The target was a bacterial cupin type-2 domain-containing protein.

Target sequence: MAEMRHAKVSELKVKHKSEQEGYEYYKRDFVPRGHADKSMVSIYEIPPLKAAYPYHYHIKNEETFYIISGEGILKTPDGERKVTAGDLLFFPADRNGAHKLVNTSAAETLVYIDFDVVHDLDVAVYPESDKIGIWGKDVNKVFRLGDEVDYYDGE

Starting binder sequence: KKKVKGMKLSKSIRRIMAKNLRKAAKKAAKEGSTPRRRALVKRSIKMTKEMMRNTDAAGEDGDPDAGADMADLQELLALLQAVQAELERQAQ

In silico complex, binder last:
Amino acid sequence: MAEMRHAKVSELKVKHKSEQEGYEYYKRDFVPRGHADKSMVSIYEIPPLKAAYPYHYHIKNEETFYIISGEGILKTPDGERKVTAGDLLFFPADRNGAHKLVNTSAAETLVYIDFDVVHDLDVAVYPESDKIGIWGKDVNKVFRLGDEVDYYDGE
Amino acid sequence: KKKVKGMKLSKSIRRIMAKNLRKAAKKAAKEGSTPRRRALVKRSIKMTKEMMRNTDAAGEDGDPDAGADMADLQELLALLQAVQAELERQAQ
Repeated sequence: MAEMRHAKVSELKVKHKSEQEGYEYYKRDFVPRGHADKSMVSIYEIPPLKAAYPYHYHIKNEETFYIISGEGILKTPDGERKVTAGDLLFFPADRNGAHKLVNTSAAETLVYIDFDVVHDLDVAVYPESDKIGIWGKDVNKVFRLGDEVDYYDGE
Repeated sequence: KKKVKGMKLSKSIRRIMAKNLRKAAKKAAKEGSTPRRRALVKRSIKMTKEMMRNTDAAGEDGDPDAGADMADLQELLALLQAVQAELERQAQ
């Protein structure tokens, strides 16, 4: 049973990820995985000239960003557009929701809230690298789509 | 397929970043050396080199603008390296 939660952003614990050149974020979980049945809410800080995630979309999860401060370029299937503070961005759970957000500032941090409608099982698709990620109870792995096999192969 | 170290950057993003990096380099040179400004210049050099790798890969894929874009990035890199050297001198 989830409880009501109230916090200032500055009080939230920070997770830092910087495992791949070009990709870096500081993430503050407000409604983390497992806290609620249907929602995850996090605040992201993207350093200058970085992106949090590669270009991707989800099969089940829906994402909404609200840009708090900074600027960047958002890539979608429709092209690329500038985003700035006050912008709302919605990404549906299909290929039309594919996105990559890049902080194009040399000096300023890009800060946004990520509101996700989440599911027990989801698939993320990465069109630029031909991969899928399966995110579920028993499987949390990323596969190259080019490794498709016949149903009975190996049986 | 071409290996590009760092994240993939479109031509439009590379051009916007190049504009932003050039503006930031000129501002840092005018305002003088601080740890923050030295760090900014260092990461700007790293990003410029990443953009050059993306531009080179685009040229191999037939982008007619790659030559001109590369020349612009080489000029930016030279500017950034000159600013870095000056800011490091000021910090000694």

Every structure and every effect on binding described here came from computation, and none was measured.

## Round 1: Met17 to Glu

Changing Met17 to Glu, in the binder's first helix, made predicted binding far weaker than that of the starting design, which remained the reference (the best design so far). The methionine had rested against Leu49 and Thr104 of the target. With glutamate, the binder could not be placed reliably, so there were no new contacts to interpret. A charged group was probably a poor replacement for a nonpolar one beside that leucine.

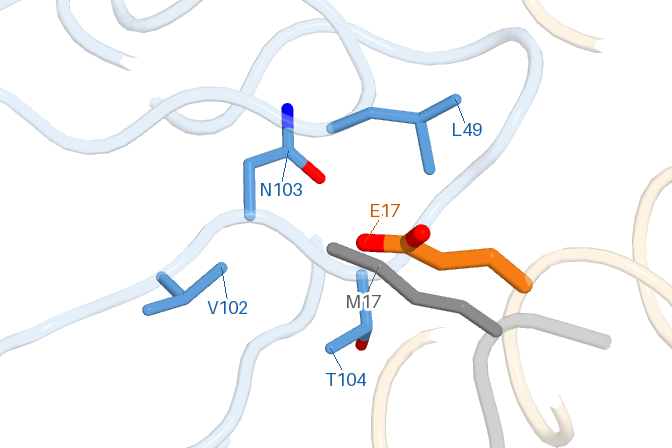
Met17 to Glu near target Leu49 and Thr104, with the old side chain in gray, the new one in orange and target residues in blue. The close-ups each come from a single predicted structure, whose polar contacts are dashed; only those that persist from model to model count as bonds in the text.

## Round 2: Lys46 to Arg

Lys46 to Arg, in the second helix, ranked about level with the reference and was not kept. The lysine had only grazed target Glu21, and the arginine found no lasting partner. The positive charge was preserved, and there was apparently little else to lose.

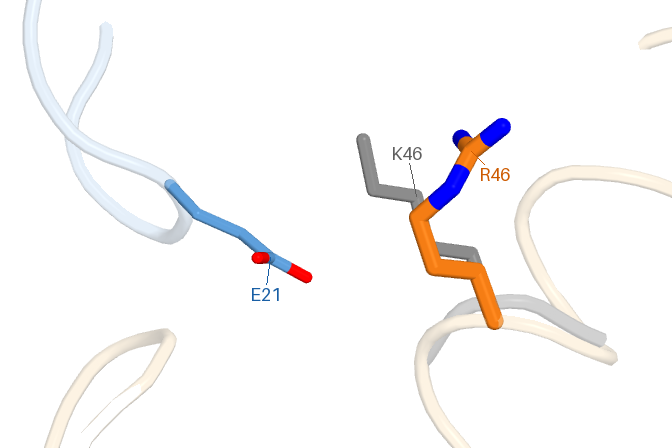
Lys46 to Arg, shown with target Glu21.

## Round 3: Lys5 to Ile

The calculation was indifferent to Lys5 to Ile, in the binder's N-terminal loop, and the reference stood. The lysine's marginal contact with target Glu21 disappeared. Binder Ile13 and Ile16 also lost their packing against target Val102 and Thr104, respectively, at no evident cost.

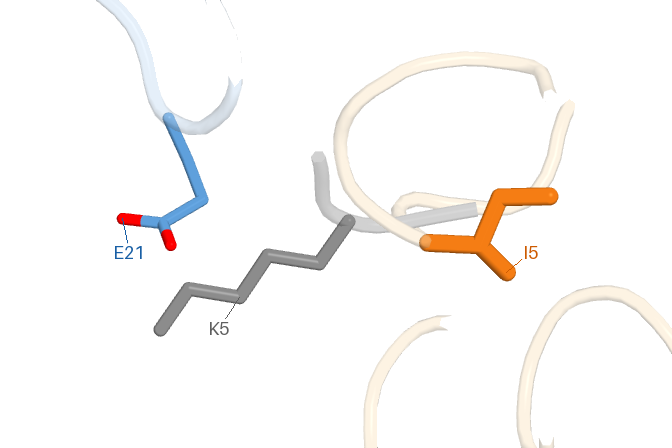
Lys5 to Ile, shown with target Glu21.

## Round 4: Met7 to Ala

Met7 to Ala, in the same loop, was computed to be highly unfavorable and was discarded. Methionine had lain against Gly22, Tyr23, Lys50 and Ala51 of the target, whereas alanine scarcely reached Tyr23 and Lys100. The neighboring binder residue, Lys8, lost its hydrogen bonds to target Lys100 and Glu128, and binder Leu21 came away from target Ala106. The long side chain therefore seemed both to cover target surface and to anchor the loop around it.

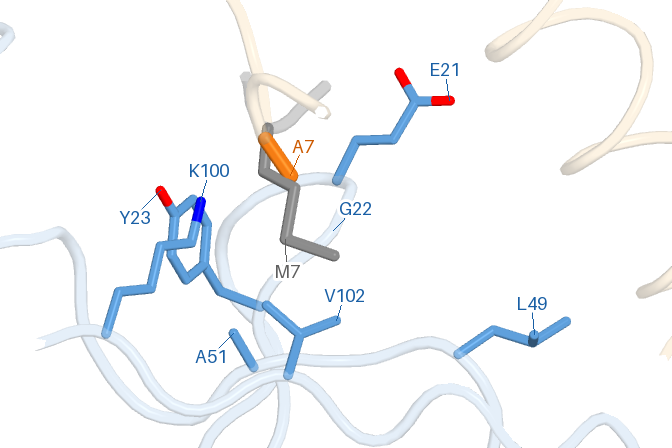
Met7 to Ala among target residues including Gly22, Tyr23, Ala51 and Lys100.

## Round 5: Met17 to Lys

With Met17 changed to Lys, the design scored far below the reference, and methionine stayed. Lysine still packed against target Leu49 and hydrogen-bonded to its backbone, but the contact with Thr104 was gone. Binder Arg43 lost its hold on target Pro48 and the Ala106 backbone, while binder Glu50 came against target Glu21. Since either charge carried a large penalty at position 17, the site most likely called for a nonpolar side chain, and a new hydrogen bond was no compensation.

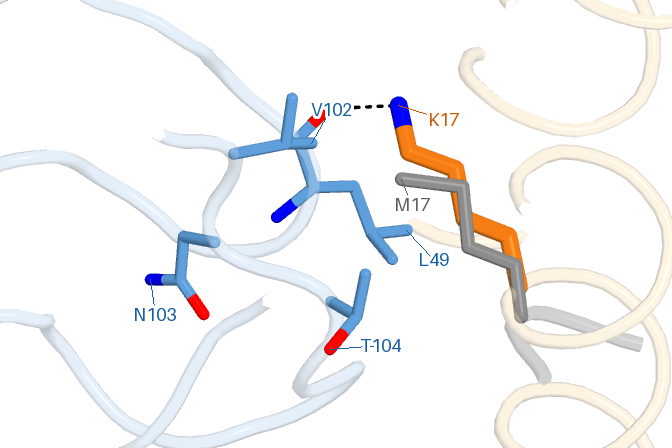
Met17 to Lys beside target Leu49, Val102, Asn103 and Thr104.

## Round 6: Asn20 to Thr

Asn20 to Thr, in the first helix, was disfavored by the calculation and set aside. Asparagine had formed a hydrogen bond to the backbone of target Thr104, a residue that the shorter threonine merely brushed. Along the same helix, Ile13, Ile16 and Leu21 lost contact with target Val102, Thr104 and Ala106, respectively. Binder Leu40 gained packing against that alanine, and binder Lys46 approached the like charge of target Lys50. The pattern suggested a helix less well seated on the target.

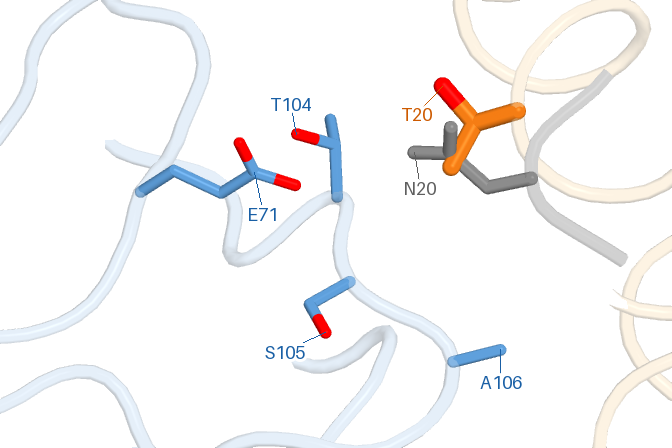
Asn20 to Thr with target Glu71, Thr104, Ser105 and Ala106.

## Round 7: Leu21 to Ile

The substitution of Leu21 to Ile ranked higher, and this variant became the reference. Leucine had reached from the first helix to both Leu49 and Ala106 of the target, while isoleucine touched only Leu49. Branching closer to the backbone may have given a better fit, but the contacts alone did not explain the gain.

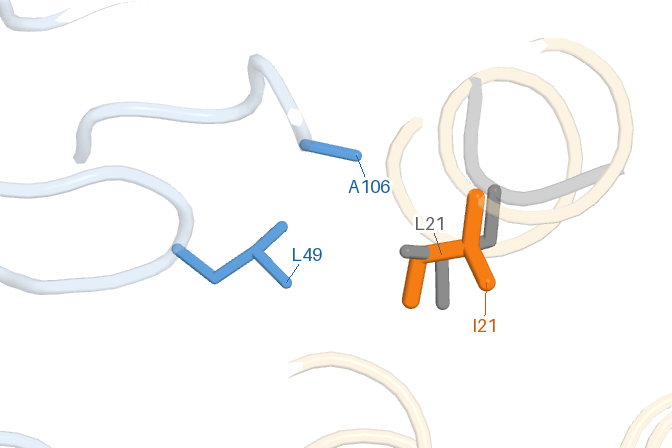
Leu21 to Ile next to target Leu49 and Ala106.

## Round 8: Asn20 to Thr

On the reference that now carried Ile21, Asn20 to Thr again gave weaker predicted binding and was dropped. This time threonine preserved the hydrogen bond to the backbone of target Thr104, so loss of that bond could not account for both results. Asparagine's amide may have offered better geometry, or the β-branched threonine may have sat poorly at this point in the helix.

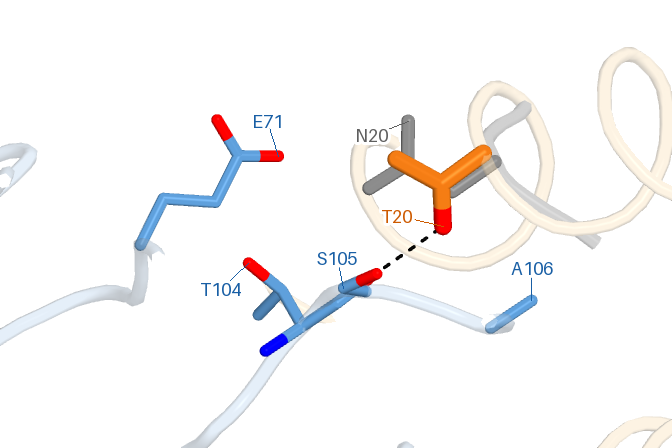
Asn20 to Thr near target Glu71 and Thr104 through Ala106.

## Round 9: Glu86 to Arg

Glu86 to Arg, in the third helix, left predicted binding essentially unchanged and was not adopted. Neither side chain made a persistent contact with the target, which probably explained why even a reversal of charge was tolerated.

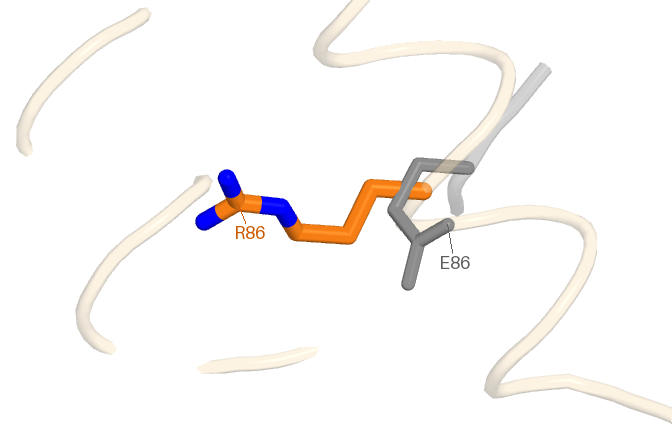
Glu86 to Arg, with no target residue near enough to draw.

## Round 10: Ala24 to Phe

Ala24 to Phe, in the first helix, was computed to be favorable and joined Ile21 in the reference. Alanine had hardly reached target Ala106, but the phenyl ring lay against both Ala106 and Ala107. In the second helix, Leu40 gained contact with target Pro48, and Arg43 formed a salt bridge with target Glu24 while also nearing the positive charge of target Lys50. The small alanines of this target loop plausibly left room for a large ring to bury nonpolar surface.

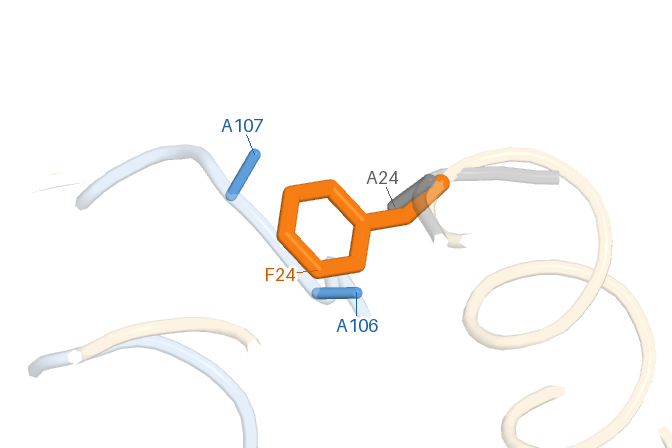
Ala24 to Phe beside target Ala106 and Ala107.

## Round 11: Ile16 to Val

Shortening Ile16 to Val gave a design that scored on a par with the reference, so isoleucine was retained. Both side chains packed from the first helix against target Ile73 and Thr104. The additional carbon of isoleucine appeared dispensable as long as a branched nonpolar group covered that patch.

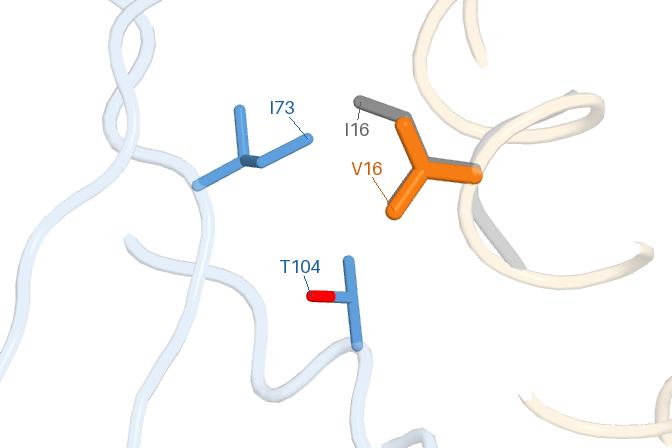
Ile16 to Val with target Ile73 and Thr104.

## Round 12: Glu86 to Arg

Repeated with Phe24 in place, Glu86 to Arg was once more computed to be neutral, and the reference did not change. As before, this third-helix position stayed clear of the target with either charge.

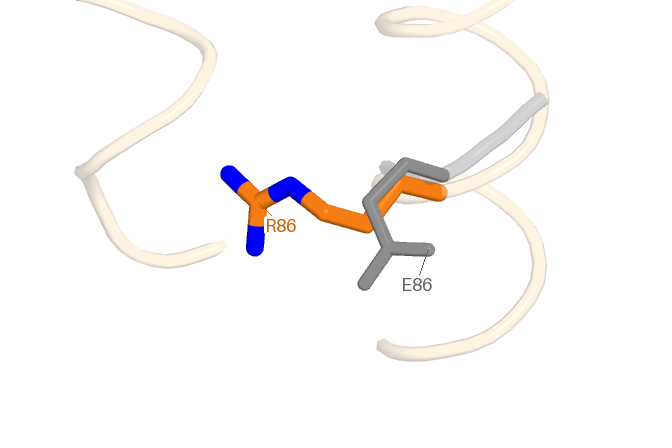
Glu86 to Arg, with the target too distant to appear.

## Round 13: Ser10 to His

Ser10 to His, in the loop leading into the first helix, ranked lower and was not carried forward. Serine had hydrogen-bonded to target Glu80. Histidine bonded instead to target Lys75 and Glu128 and also leaned against the lysine. A small hydroxyl is a good partner for a nearby carboxylate, and that pairing was apparently worth more than the contacts of the bulkier ring.

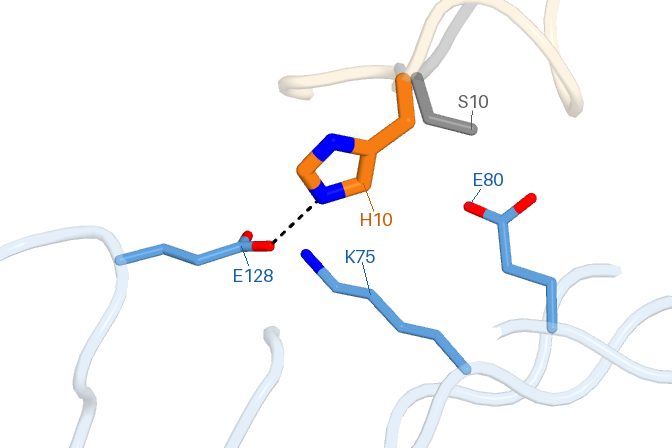
Ser10 to His among target Lys75, Glu80 and Glu128.

## Round 14: Phe24 to Lys

The calculation disfavored Phe24 to Lys, and phenylalanine remained. Lysine still lay along target Ala106 and Ala107, but binder Leu40 left target Pro48, and binder Arg43 moved away from target Glu24 and Lys50. These were the same contacts that had arrived with the ring. A flexible, charged chain could reach the alanines, yet it probably covered them less well and did less to position the second helix.

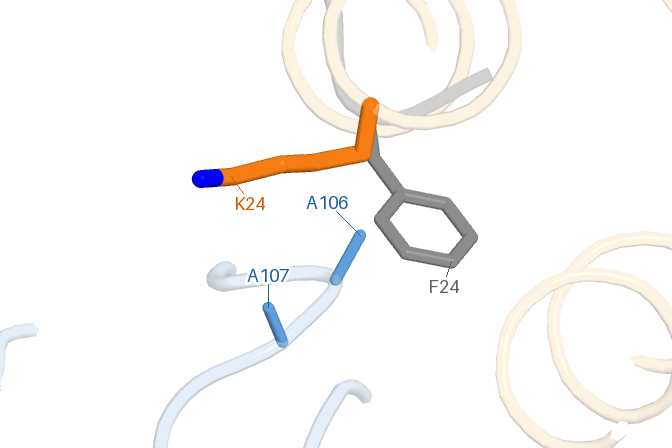
Phe24 to Lys beside target Ala106 and Ala107.

## Round 15: Arg43 to Val

Arg43 to Val, in the second helix, made no appreciable difference to predicted binding and was not kept. Arginine had combined a salt bridge to target Glu24 and packing against Pro48 with a close approach to the like-charged Lys50. Valine exchanged these for contact with target Leu49, and binder Phe24 lost touch with target Ala107. Gains and losses may have cancelled, and the salt bridge did not appear essential.

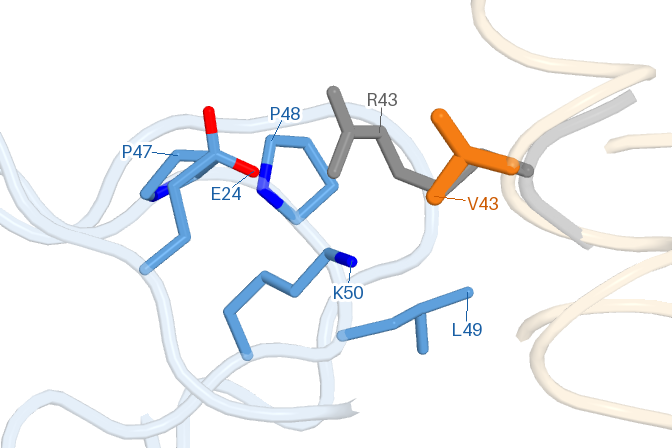
Arg43 to Val with target Glu24, Pro48, Leu49 and Lys50.

## Round 16: Glu50 to Leu

Predicted binding was stronger after Glu50 to Leu, which entered the reference alongside Ile21 and Phe24. This second-helix glutamate had pressed against target Glu21, placing negative charges side by side. Leucine only skimmed target Glu21 and Gly22, and binder Lys46 also ceased to pack against Glu21. Because contact diminished, the benefit most likely came from relief of charge repulsion.

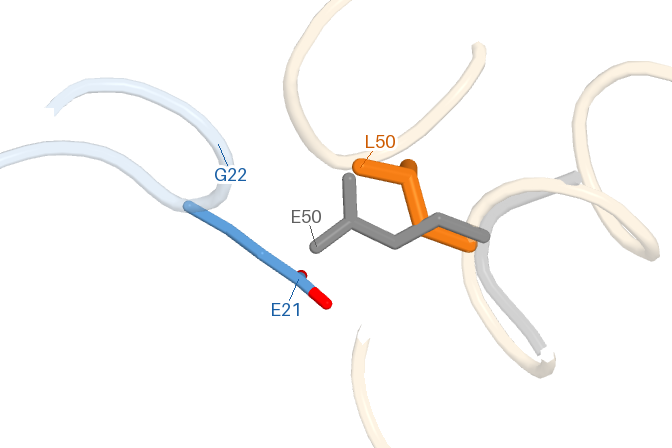
Glu50 to Leu near target Glu21 and Gly22.

## Round 17: Pro64 to Glu

Pro64 to Glu scored about the same as the reference and was left out. This binder loop position had no stable contact with the target before or after, so the added charge and backbone freedom presumably had little bearing on the interface.

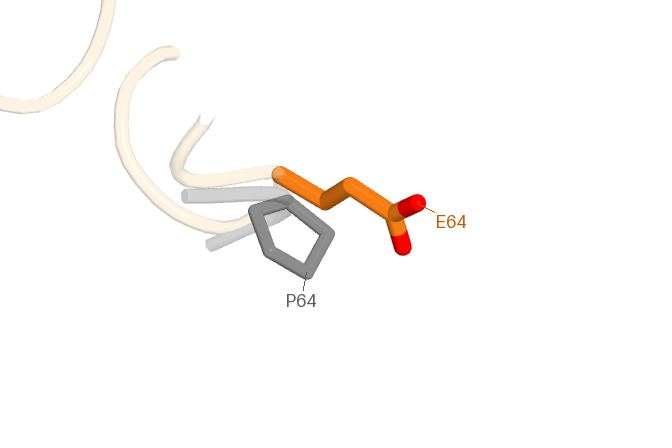
Pro64 to Glu, with no target residue within drawing range.

## Round 18: Ser44 to Asn

Ser44 to Asn, in the second helix, was neither favored nor disfavored, and serine stayed. Where serine had made only glancing contact with target Leu49 and Ala106, asparagine packed against both and hydrogen-bonded to the Ala106 backbone. The richer contacts did not explain the flat result, though the cost of stripping water from the amide may have offset them.

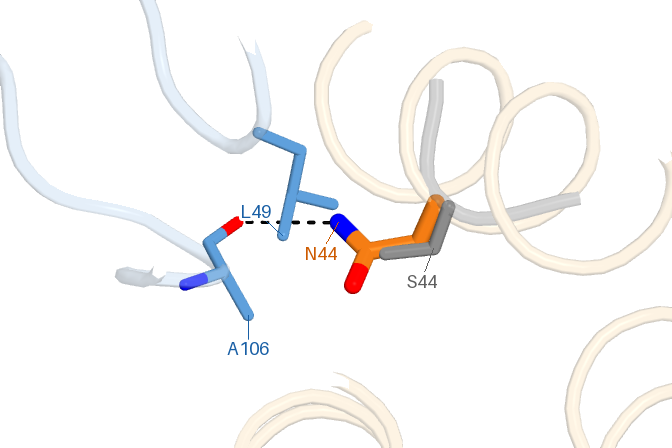
Ser44 to Asn with target Leu49 and Ala106.

## The final design

The best design overall was the reference set in round 16. It combined Leu21 to Ile, Ala24 to Phe and Glu50 to Leu, ranked far higher than the starting binder, and had a confidently predicted interface.

Final binder sequence: KKKVKGMKLSKSIRRIMAKNIRKFAKKAAKEGSTPRRRALVKRSIKMTKLMMRNTDAAGEDGDPDAGADMADLQELLALLQAVQAELERQAQ

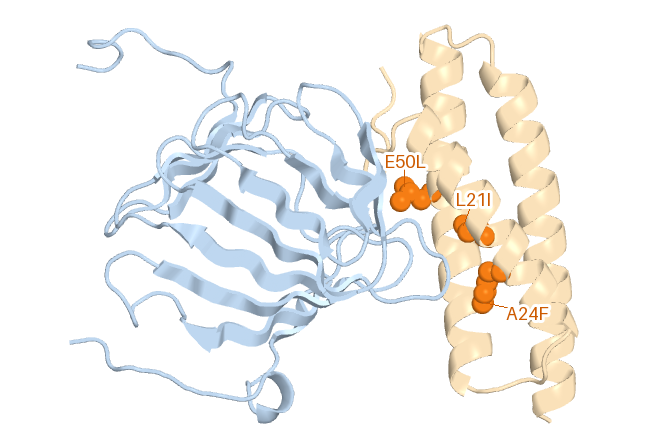
The whole final complex, with the target in pale blue, the binder in pale orange and the side chains that differ from the start as orange spheres.

## What the target wanted from a binder

The predictions favored a nonpolar binding face, and the largest penalties came from replacing its methionines at positions 7 and 17. Binder position 7 appeared to need a long side chain against target Gly22, Tyr23 and Ala51, and position 17 an uncharged, hydrophobic one against target Leu49 and Thr104. Isoleucine was preferred to leucine at binder position 21, and an aromatic ring did best at position 24, over target Ala106 and Ala107. Position 16 accepted either isoleucine or valine. Binder Ile13, Leu40 and Met47 completed the modelled packing but were never varied.

Among the binder's polar residues, the calculation preferred a small hydroxyl at position 10, facing target Glu80, and asparagine at position 20, facing the backbone of target Thr104. At position 50, near target Glu21, it preferred a neutral side chain to an acid. Substitutions at binder positions 5, 43, 44, 46, 64 and 86 mattered little. The features to avoid, by these predictions, were a truncated side chain at 7, histidine at 10, either charge at 17, threonine at 20, alanine or lysine at 24, and a negative charge at 50.